# Editing a minibinder against holo-[acyl-carrier-protein] synthase

The target is holo-[acyl-carrier-protein] synthase from Sphingomonadales.

Target sequence: MLIGIGADILQIERFRRSLARFGRGYLEEVFSEEELARSRVAANLTEASFYARAFCAKEACAKALGTGIDETVDWYDISVDQSTSPATITLSGGAITRLAALTPTGFQSVISLDLGSKNGLAQACVMISVVQTGQ

Starting binder: SEEEIKEKNQKIIKKFSEILKKYEEEGLDIEDAFKEFAYYLQKLNSPDDEKKLMKAFRDFFKKLKDKLN

Structure prediction before any mutation:
């Protein structure tokens, strides 16, 4: 049973200009130290492309949770790992609390993520479903 | 099953992502994008999810049009 869907898309050049303007502090507002450490091993993407994709994934996930990024679901509550295929999301804090509120008793949640970039655009899509435990 | 749902969901979000890219790369019209996604969902025979997915798709494209202008 589908309980949420979210998507986001942005121009990588707009993201790159913001990063150039505001520096590393811009990334630190959105990405945890753990996430920033993971990005150093991505070999085939520019810095702007790599972080734009993760930014879209966080936005998409927050939309799928039904809140967007707000006081209860913050950027750090949604961790994106692009070292796997498909990329993965790990929730903590307010995001995991929100997911639990959306998950009926006797059900477990399944989070699916797709993200990518091409022709100067980064995009992500997140689906959240529930299934009966043991089904 | 849980595994079947994961596989179906992954196919759906990949298709959604493909249509998003076509919209930007090839100048795909919003109505054509909507028809392509609706056709895909009908082939999956997932009626309970179809309405939610189509609403989300339509809402997303409306916001995308505004965001890129």
């Amino acid at each position: 049973m589908l309980i949420g869907i979210g998507a986001d898309i942005l121009q990588i050049e707009r993201f790159r200009r913001s990063l150039a303007r505001f520096g590393r502090g811009y990334l630190e507002e959105v990405f945890s130290e753990e996430e920033l450490a993971r990005s150093r091993v991505a070999a085939n993407l520019t810095e702007a492309s790599f972080y734009a994709r993760a930014f879209c994934a966080k936005e998409a996930c927050a939309k799928a949770l039904g809140t967007g990024i707000d006081e209860t679901v913050d950027w750090y509550d949604i961790s994106v790992d692009q070292s796997t295929s498909p990329a993965t999301i790990t929730l903590s804090g307010g995001a995991i609390t929100r997911l639990a509120a959306l998950t009926p008793t006797g059900f477990q949640s399944v989070i699916s993520l797709d993200l990518g970039s091409k022709n100067g655009l980064a995009q992500a899509c997140v689906m959240i479903s529930v299934v009966q435990t043991g089904q | 099953s849980e595994e079947e749902i994961k596989e179906k969901n992954q196919k759906i979000i990949k298709k959604f992502s493909e249509i998003l890219k076509k919209y930007e790369e090839e100048g795909l019209d919003i109505e054509d994008a909507f028809k392509e996604f609706a056709y895909y969902l009908q082939k999956l025979n997932s009626p309970d999810d179809e309405k939610k997915l189509m609403k989300a798709f339509r809402d997303f494209f409306k916001k995308l049009k505004d965001k890129l202008n």

Every structure and binding outcome here was computed, and none was measured in an assay.

1. According to the prediction, Asn9→Gln made the binder worse at holding the target. In the starting design, the initial running best, Asn9 of the first helix lay against the target's Met127 and hydrogen-bonded to its Ser129. Glutamine carries the same amide one carbon farther out, which may fit awkwardly here, but the variant could not be placed reliably.

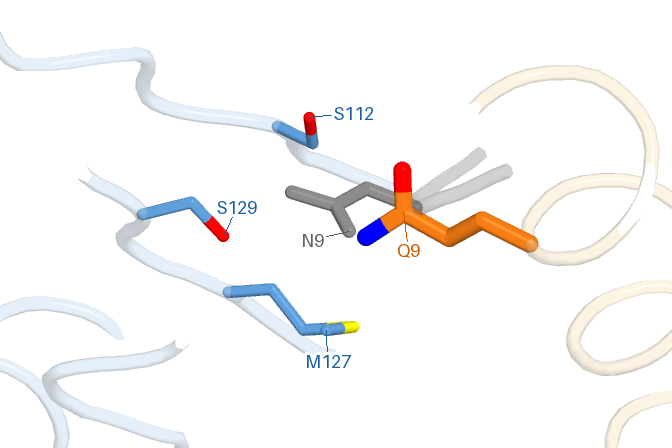
Asn9→Gln overlaid on the earlier pose near Ser112, Met127 and Ser129, with the old side chain gray, the new one orange and target residues blue. The close-ups each come from a single predicted structure, whose polar contacts are dashed; the text counts only contacts that most of the models share.

2. Next came Lys14→Asp, which hurt predicted binding. Lys14, also in the first helix, had only grazed the target's Asp114. The new pose was uncertain, though putting one negative charge beside another could plausibly cause repulsion.

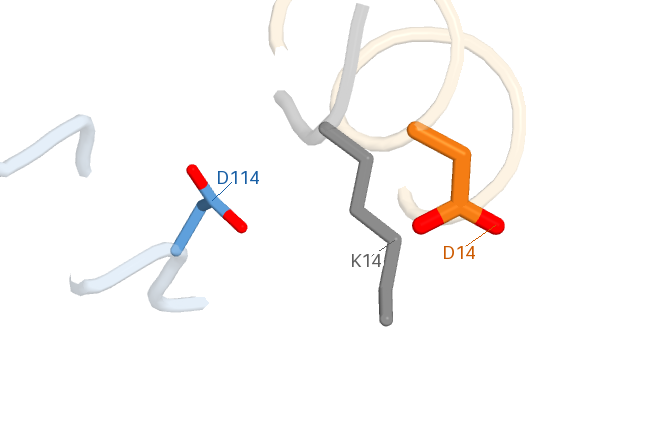
Lys14→Asp beside the target's Asp114.

3. With Ser1→Ala, Glu2→Phe and Ile13→Lys, the binder was predicted to bind more weakly than the running best. Ser1 had hardly any contact, but Glu2 had hydrogen-bonded to the target's Gln108, and Ile13 had nestled among its Ser112, Leu113, Asp114, Cys125 and Met127. No dependable pose emerged. Losing the hydrogen bond and burying a charge were both possible costs.

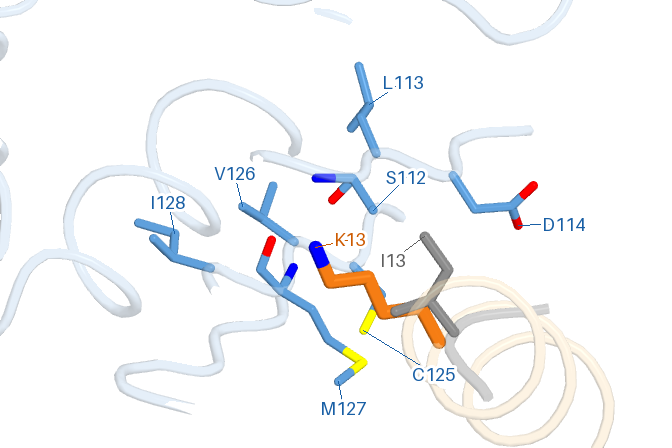
Ile13→Lys overlaid on the earlier pose, near the target's Ser112, Asp114, Cys125 and Met127.

4. With Ile12→Leu, Ile13→Glu and Leu68→Phe, the computed affinity fell. Ile12 had rested on the target's Met127, while Leu68, in the third helix, had just brushed its Gln11. Glu13 would put an acid near the target's Asp114, but without a trustworthy pose or separate edits, that remained only a suspicion.

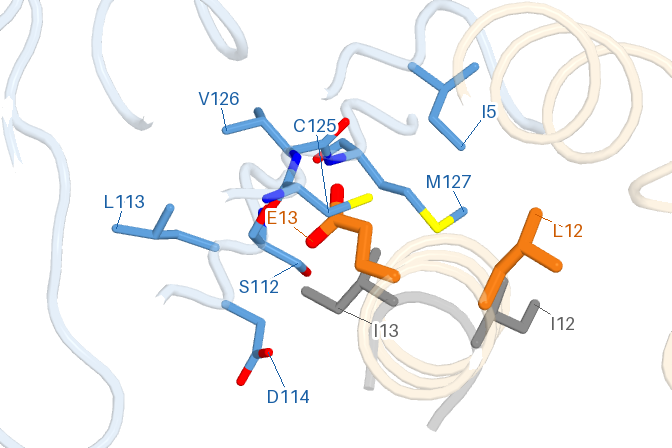
Ile13→Glu and Ile12→Leu overlaid on the earlier pose, near the target's Asp114, Cys125 and Met127.

5. In this binder, Asn9→Tyr, Ile13→Leu and Phe60→Leu reduced predicted binding. The first two changed side chains that met the target's Met127. The third removed an aromatic ring that had covered its Ala7, Asp8 and Ile9. Each could have spoiled the fit, and the complex was too uncertain to say which did.

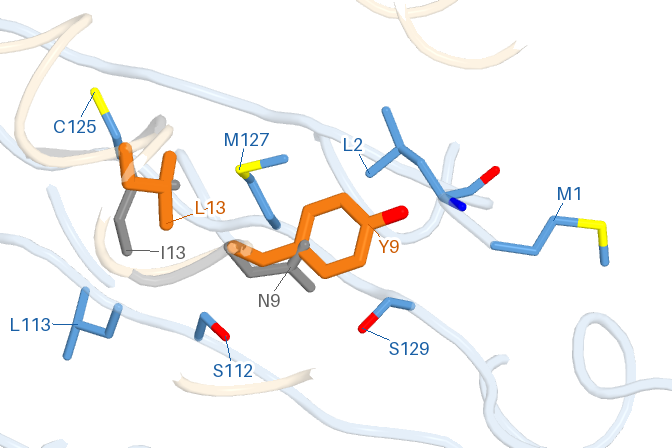
Ile13→Leu and Asn9→Tyr near the target's Ser112, Cys125, Met127 and Ser129.

6. Honestly, the Asn9→Asp mutant looked like a wash in the prediction. Aspartate kept both the contact with the target's Met127 and the hydrogen bond to its Ser129. It is nearly the same shape as asparagine, suggesting that reach mattered more than charge here. The running best kept Asn9.

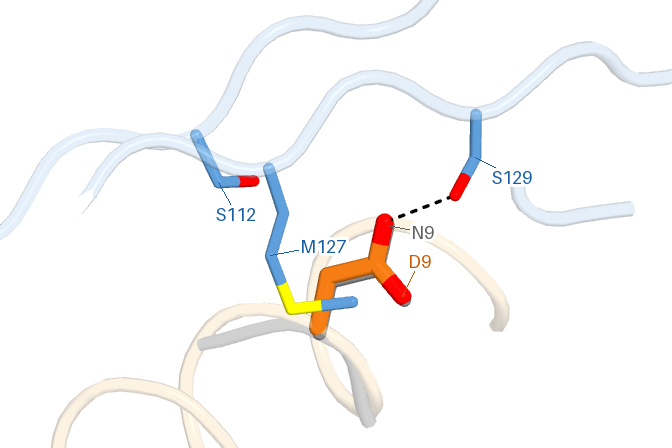
Asn9→Asp beside the target's Ser112, Met127 and Ser129.

7. Ser1→Ala, Lys52→Glu and Leu53→Arg together left the modelled binder worse at holding the target. In the third helix, Lys52 had leaned on the target's Leu2 and hydrogen-bonded to its backbone, and Leu53 had touched its Leu2 and Met127. A reversed charge, or a new one on this greasy patch, may have been unwelcome, though the pose was unresolved.

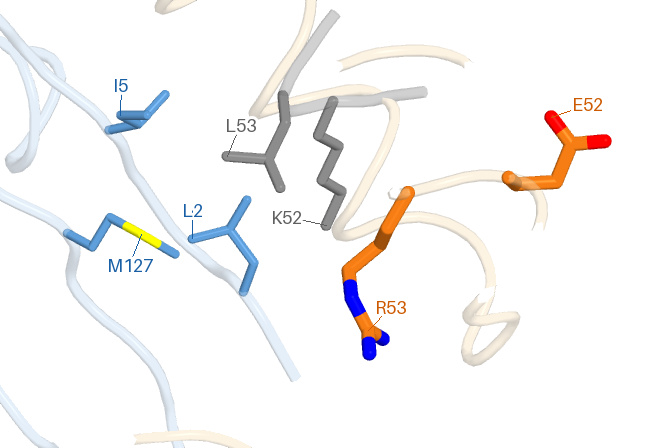
Leu53→Arg and Lys52→Glu overlaid on the earlier pose, near the target's Leu2, Ile5 and Met127.

8. Let's talk about Ile5→Thr, Lys14→Arg and Glu25→Leu. They helped predicted binding greatly, and all three were carried into the new running best. Thr5 still touched the target's Val131, and Arg14 only skimmed its Asp114. Leu25 gave up glutamate's salt bridge to the target's Lys118 and hydrogen bond to Asn119, settling against both residues and Leu121. Elsewhere, the binder's Glu24 reached the target's Ile9, while its Ala56 eased off the target's Ile5 and its Lys67 lost a salt bridge to Asp8. Nonpolar packing may have been worth more than exposed polar bonds, but no edit could be credited alone.

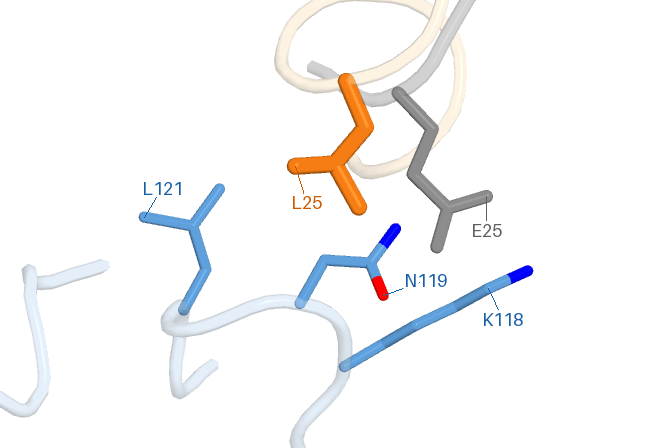
Glu25→Leu beside the target's Lys118, Asn119 and Leu121.

9. The design with Ser17→Arg was computed to bind more weakly than the running best. Ser17, in the first helix, had hydrogen-bonded to the target's Asp114 and Gln123. Arginine formed a salt bridge with Asp114 and touched Leu115 and Gln123, but the binder's Leu20 left the target's Ile9 and its Leu25 left Leu121. Even with Lys67's salt bridge restored, making room for the long side chain seemed to cost more than it returned.

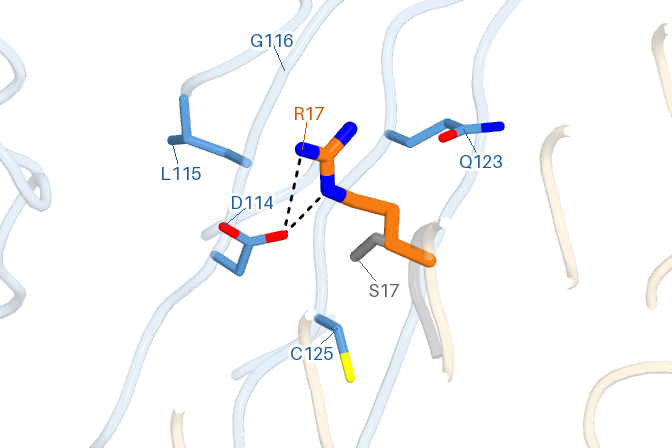
Ser17→Arg near the target's Asp114, Leu115 and Gln123.

10. With Asn9→Gln, Ile12→Val and Ser17→Arg, predicted affinity fell sharply. Gln9 added hydrogen bonds to the target's Ser112 and the backbone of Val110 and Met127, Val12 stayed on Met127, and Arg17 paired with Asp114. However, the binder's Gln10 lost its bond to the target's Leu113 backbone, its Phe16 left the target's Ile5, and its Glu24 left the target's Ile9. The longer side chains may have shifted the helix.

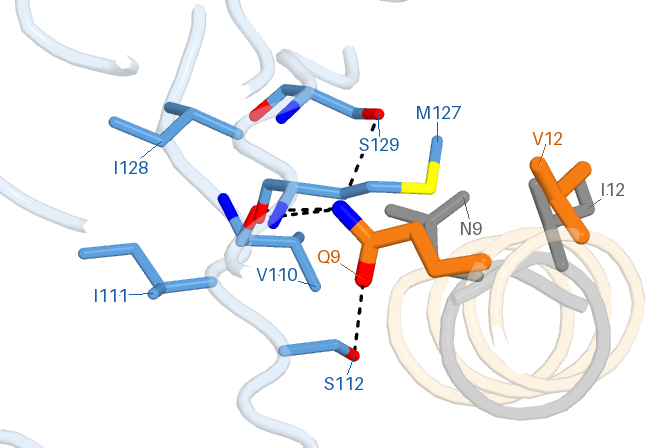
Asn9→Gln and Ile12→Val near the target's Val110, Ser112, Met127 and Ser129.

11. Ser17→Arg, Glu24→His and Ala56→Lys reduced modelled binding by a wide margin. Glu24 had lain against the target's Ile9 and Leu121, and Ala56 had sat at the edge of its Ile5. Arg17 had already fared poorly alone, and a lysine near that nonpolar residue may have added trouble. The variant had no credible placement to check.

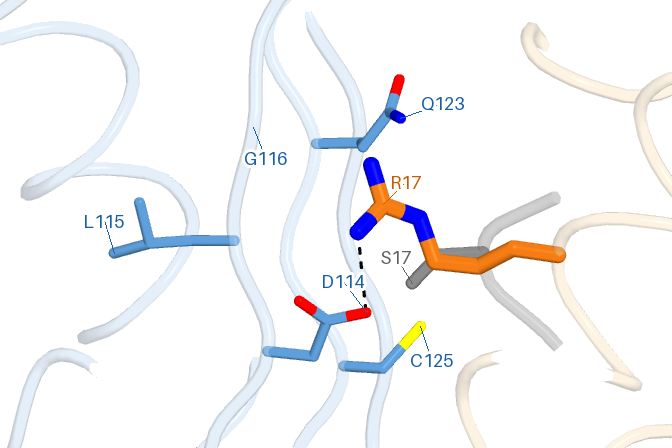
Ser17→Arg near the target's Asp114, Gly116 and Gln123.

12. The Asn9→Gln, Ser17→Arg and Lys52→Asn mutant looked like a big step backward in the prediction. It lengthened both short polar residues facing the target's Ser129 and Asp114, and shortened the lysine resting on its Leu2. Both helices may have lost their fit, but the new contacts could not be established.

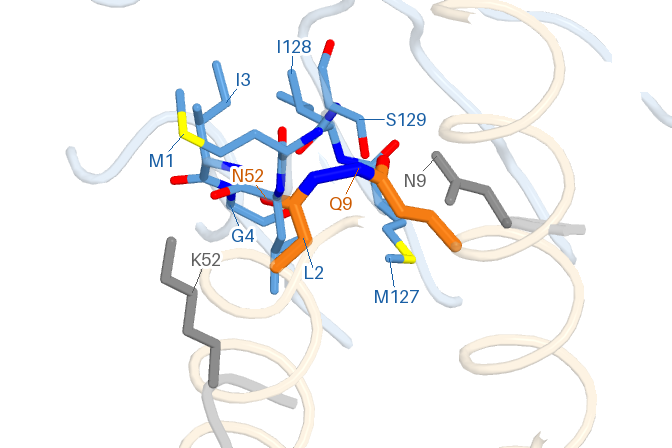
Asn9→Gln and Lys52→Asn overlaid on the earlier pose, near the target's Leu2, Met127 and Ser129.

13. According to the prediction, Glu2→Asp, Gln10→Leu and Glu26→Ala weakened the binder's hold. Asp2 kept the hydrogen bond to the target's Gln108 but lost the backbone pairing with Gln135. Leu10, lacking glutamine's amide, lost the bond to the target's Leu113 backbone and the contact with Pro86. Position 26 made no lasting contact either way, and the binder's Leu25 slipped off the target's Lys118. These losses offered a likely explanation, without singling out an edit.

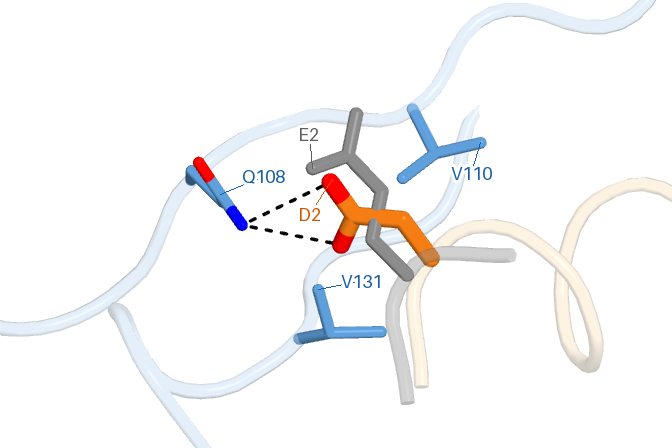
Glu2→Asp near the target's Gln108, Val110 and Val131.

14. Then came Lys52→Asn by itself, which hurt computed binding. Lysine had rested against the target's Leu2, whereas asparagine scarcely reached it. The long hydrocarbon stem of lysine probably supplied useful nonpolar contact.

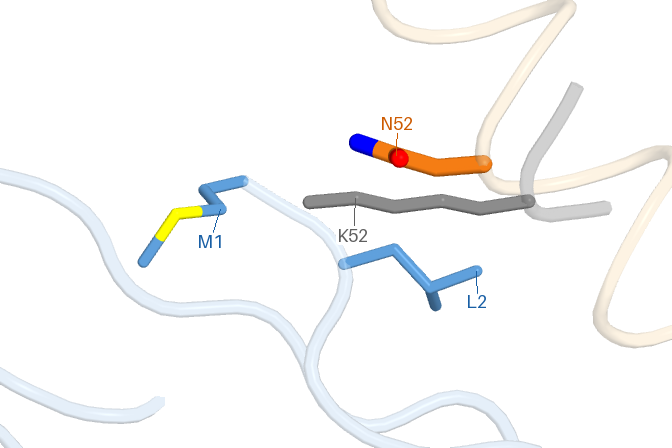
Lys52→Asn beside the target's Met1 and Leu2.

15. With Thr5→Phe, the binder was expected to bind far more weakly than the running best. The ring kept threonine's contact with the target's Val131 and extended to Ser129, but the binder's Leu53 came away from the target's Met127. Its bulk may have wedged the surfaces apart where threonine and isoleucine had fitted.

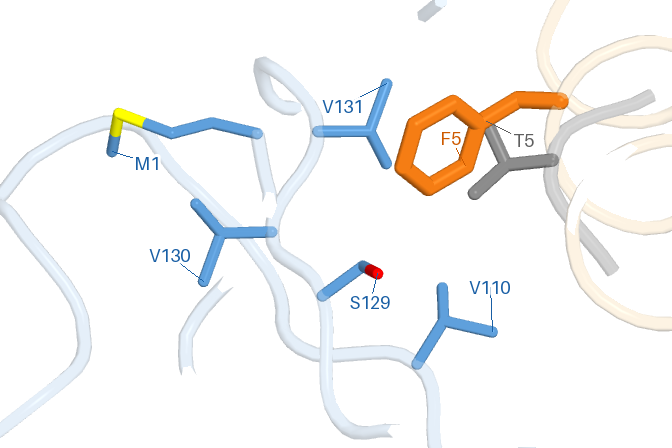
Thr5→Phe near the target's Val110, Ser129 and Val131.

16. With Asn9→Gln alone, now on the updated running best, predicted affinity fell. Glutamine retained asparagine's contacts with the target's Met127 and Ser129, and added hydrogen bonds to Ser112 and the backbone of Val110 and Ser129. Those contacts did not explain the decline, although it matched the first design.

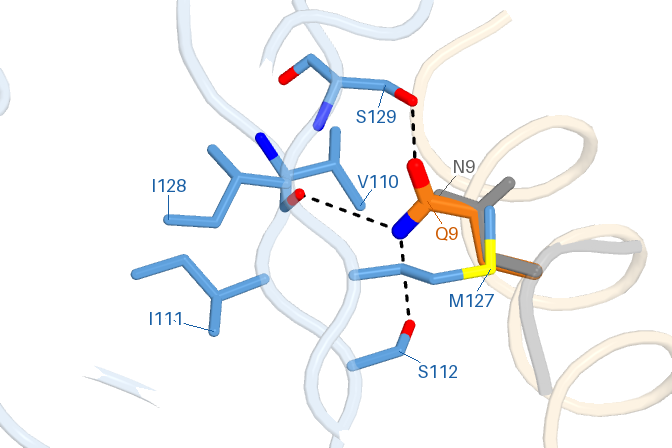
Asn9→Gln near the target's Val110, Ser112, Met127 and Ser129.

17. In this binder, Gln10→Pro, Phe16→Leu and Phe60→Asp greatly reduced predicted binding. Proline tends to break helices and could not replace Gln10's bond to the target's Leu113 backbone. Phe16 had covered the target's Ile5, Ala7 and Cys125, and Phe60 had also lain on Ala7. Helix distortion and the loss of both rings were plausible causes, but no convincing pose was found.

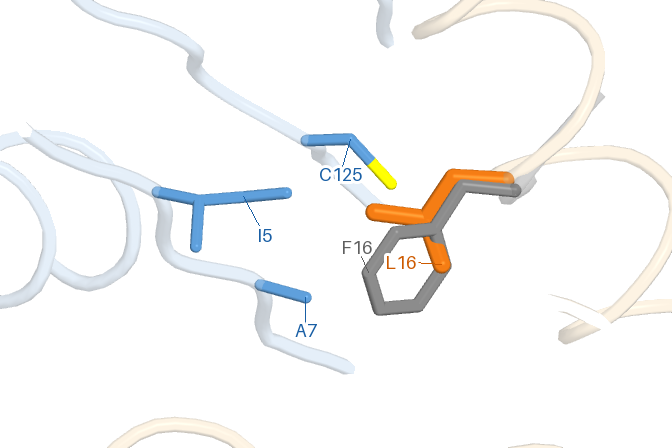
Phe16→Leu near the target's Ile5, Ala7 and Cys125.

18. Honestly, the Glu2→Asp, Gln10→Asn and Glu24→Arg mutant looked like a large step backward in the model. Asp2 lost the hydrogen bonds to the target's Gln108 and Gln135, and Asn10 merely grazed its Ser112, leaving Pro86 and Leu113. Arg24 kept glutamate's contacts with the target's Ile9 and Leu121. The shortened side chains seemed to lack reach, though the charge reversal could also have mattered.

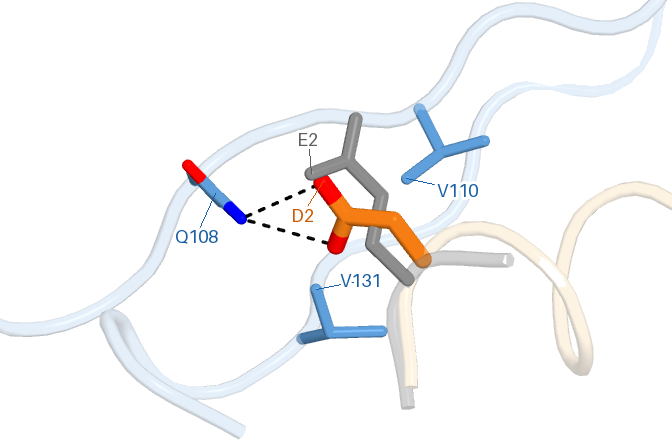
Glu2→Asp beside the target's Gln108, Val110 and Val131.

19. According to the prediction, Ile13→Val made the binder better at holding the target, and the edit was kept. Valine stayed against the target's Asp114, Cys125 and Met127, leaving Ser112 and Leu113 and gaining Val126. The binder's Asp49 also met the target's Leu2 and hydrogen-bonded to its backbone. Trimming one carbon while staying branched and nonpolar may have let the binder seat more snugly.

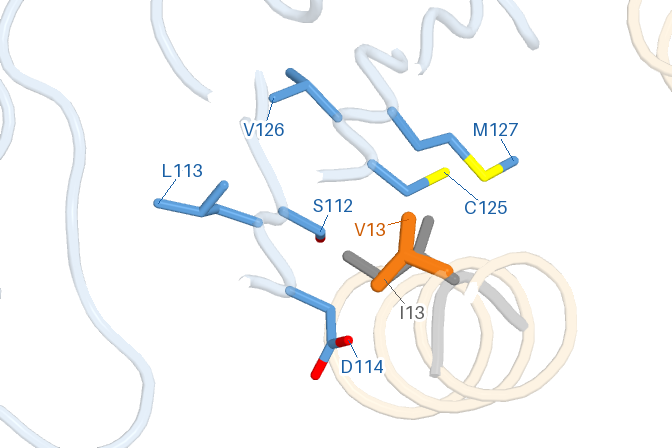
Ile13→Val among the target's Asp114, Cys125, Val126 and Met127.

The best design overall carried Ile5→Thr, Ile13→Val, Lys14→Arg and Glu25→Leu. It was predicted to bind far better than the start, with a confidently modelled interface.

Final binder: SEEETKEKNQKIVRKFSEILKKYELEGLDIEDAFKEFAYYLQKLNSPDDEKKLMKAFRDFFKKLKDKLN

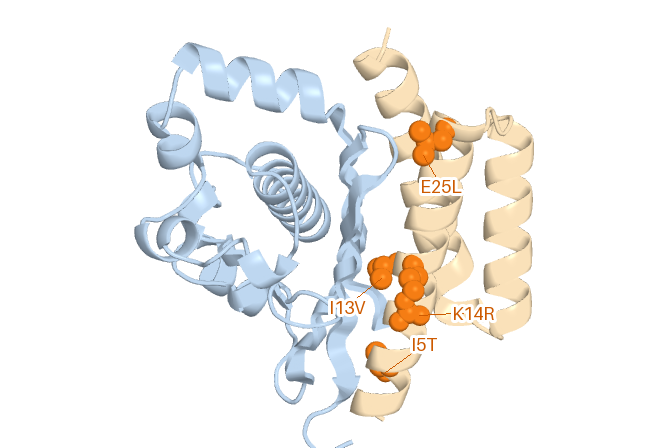
The final complex, with the target pale blue, the binder pale orange and side chains that differ from the start as orange spheres.

Against this target, the predictions favor compact side chains where the binder's first helix crosses the target's strands. That means valine at 13 against the target's Cys125 and Met127, asparagine or aspartate at 9 for its Ser129, serine at 17 for its Asp114 and Gln123, and a modest residue such as threonine at 5 over its Val131. Longer side chains appear useful at binder Glu2 and Gln10, which reach the target's Gln108 and Leu113 backbone, and at Lys52, which lies along its Leu2.

The favored design also covers the target's nonpolar patches with binder Ile12, Phe16, Leu20, Leu25, Leu53 and Phe60, although none of these was tested alone. The predictions argue against an aspartate at 14, a bulky ring at 5, glutamine at 9, arginine at 17 and a short asparagine at 52. Combined edits add more tentative warnings against a charge at 13 and a proline at 10. Extra hydrogen bonds or salt bridges did not guarantee stronger predicted binding, and a close fit seemed to count for more.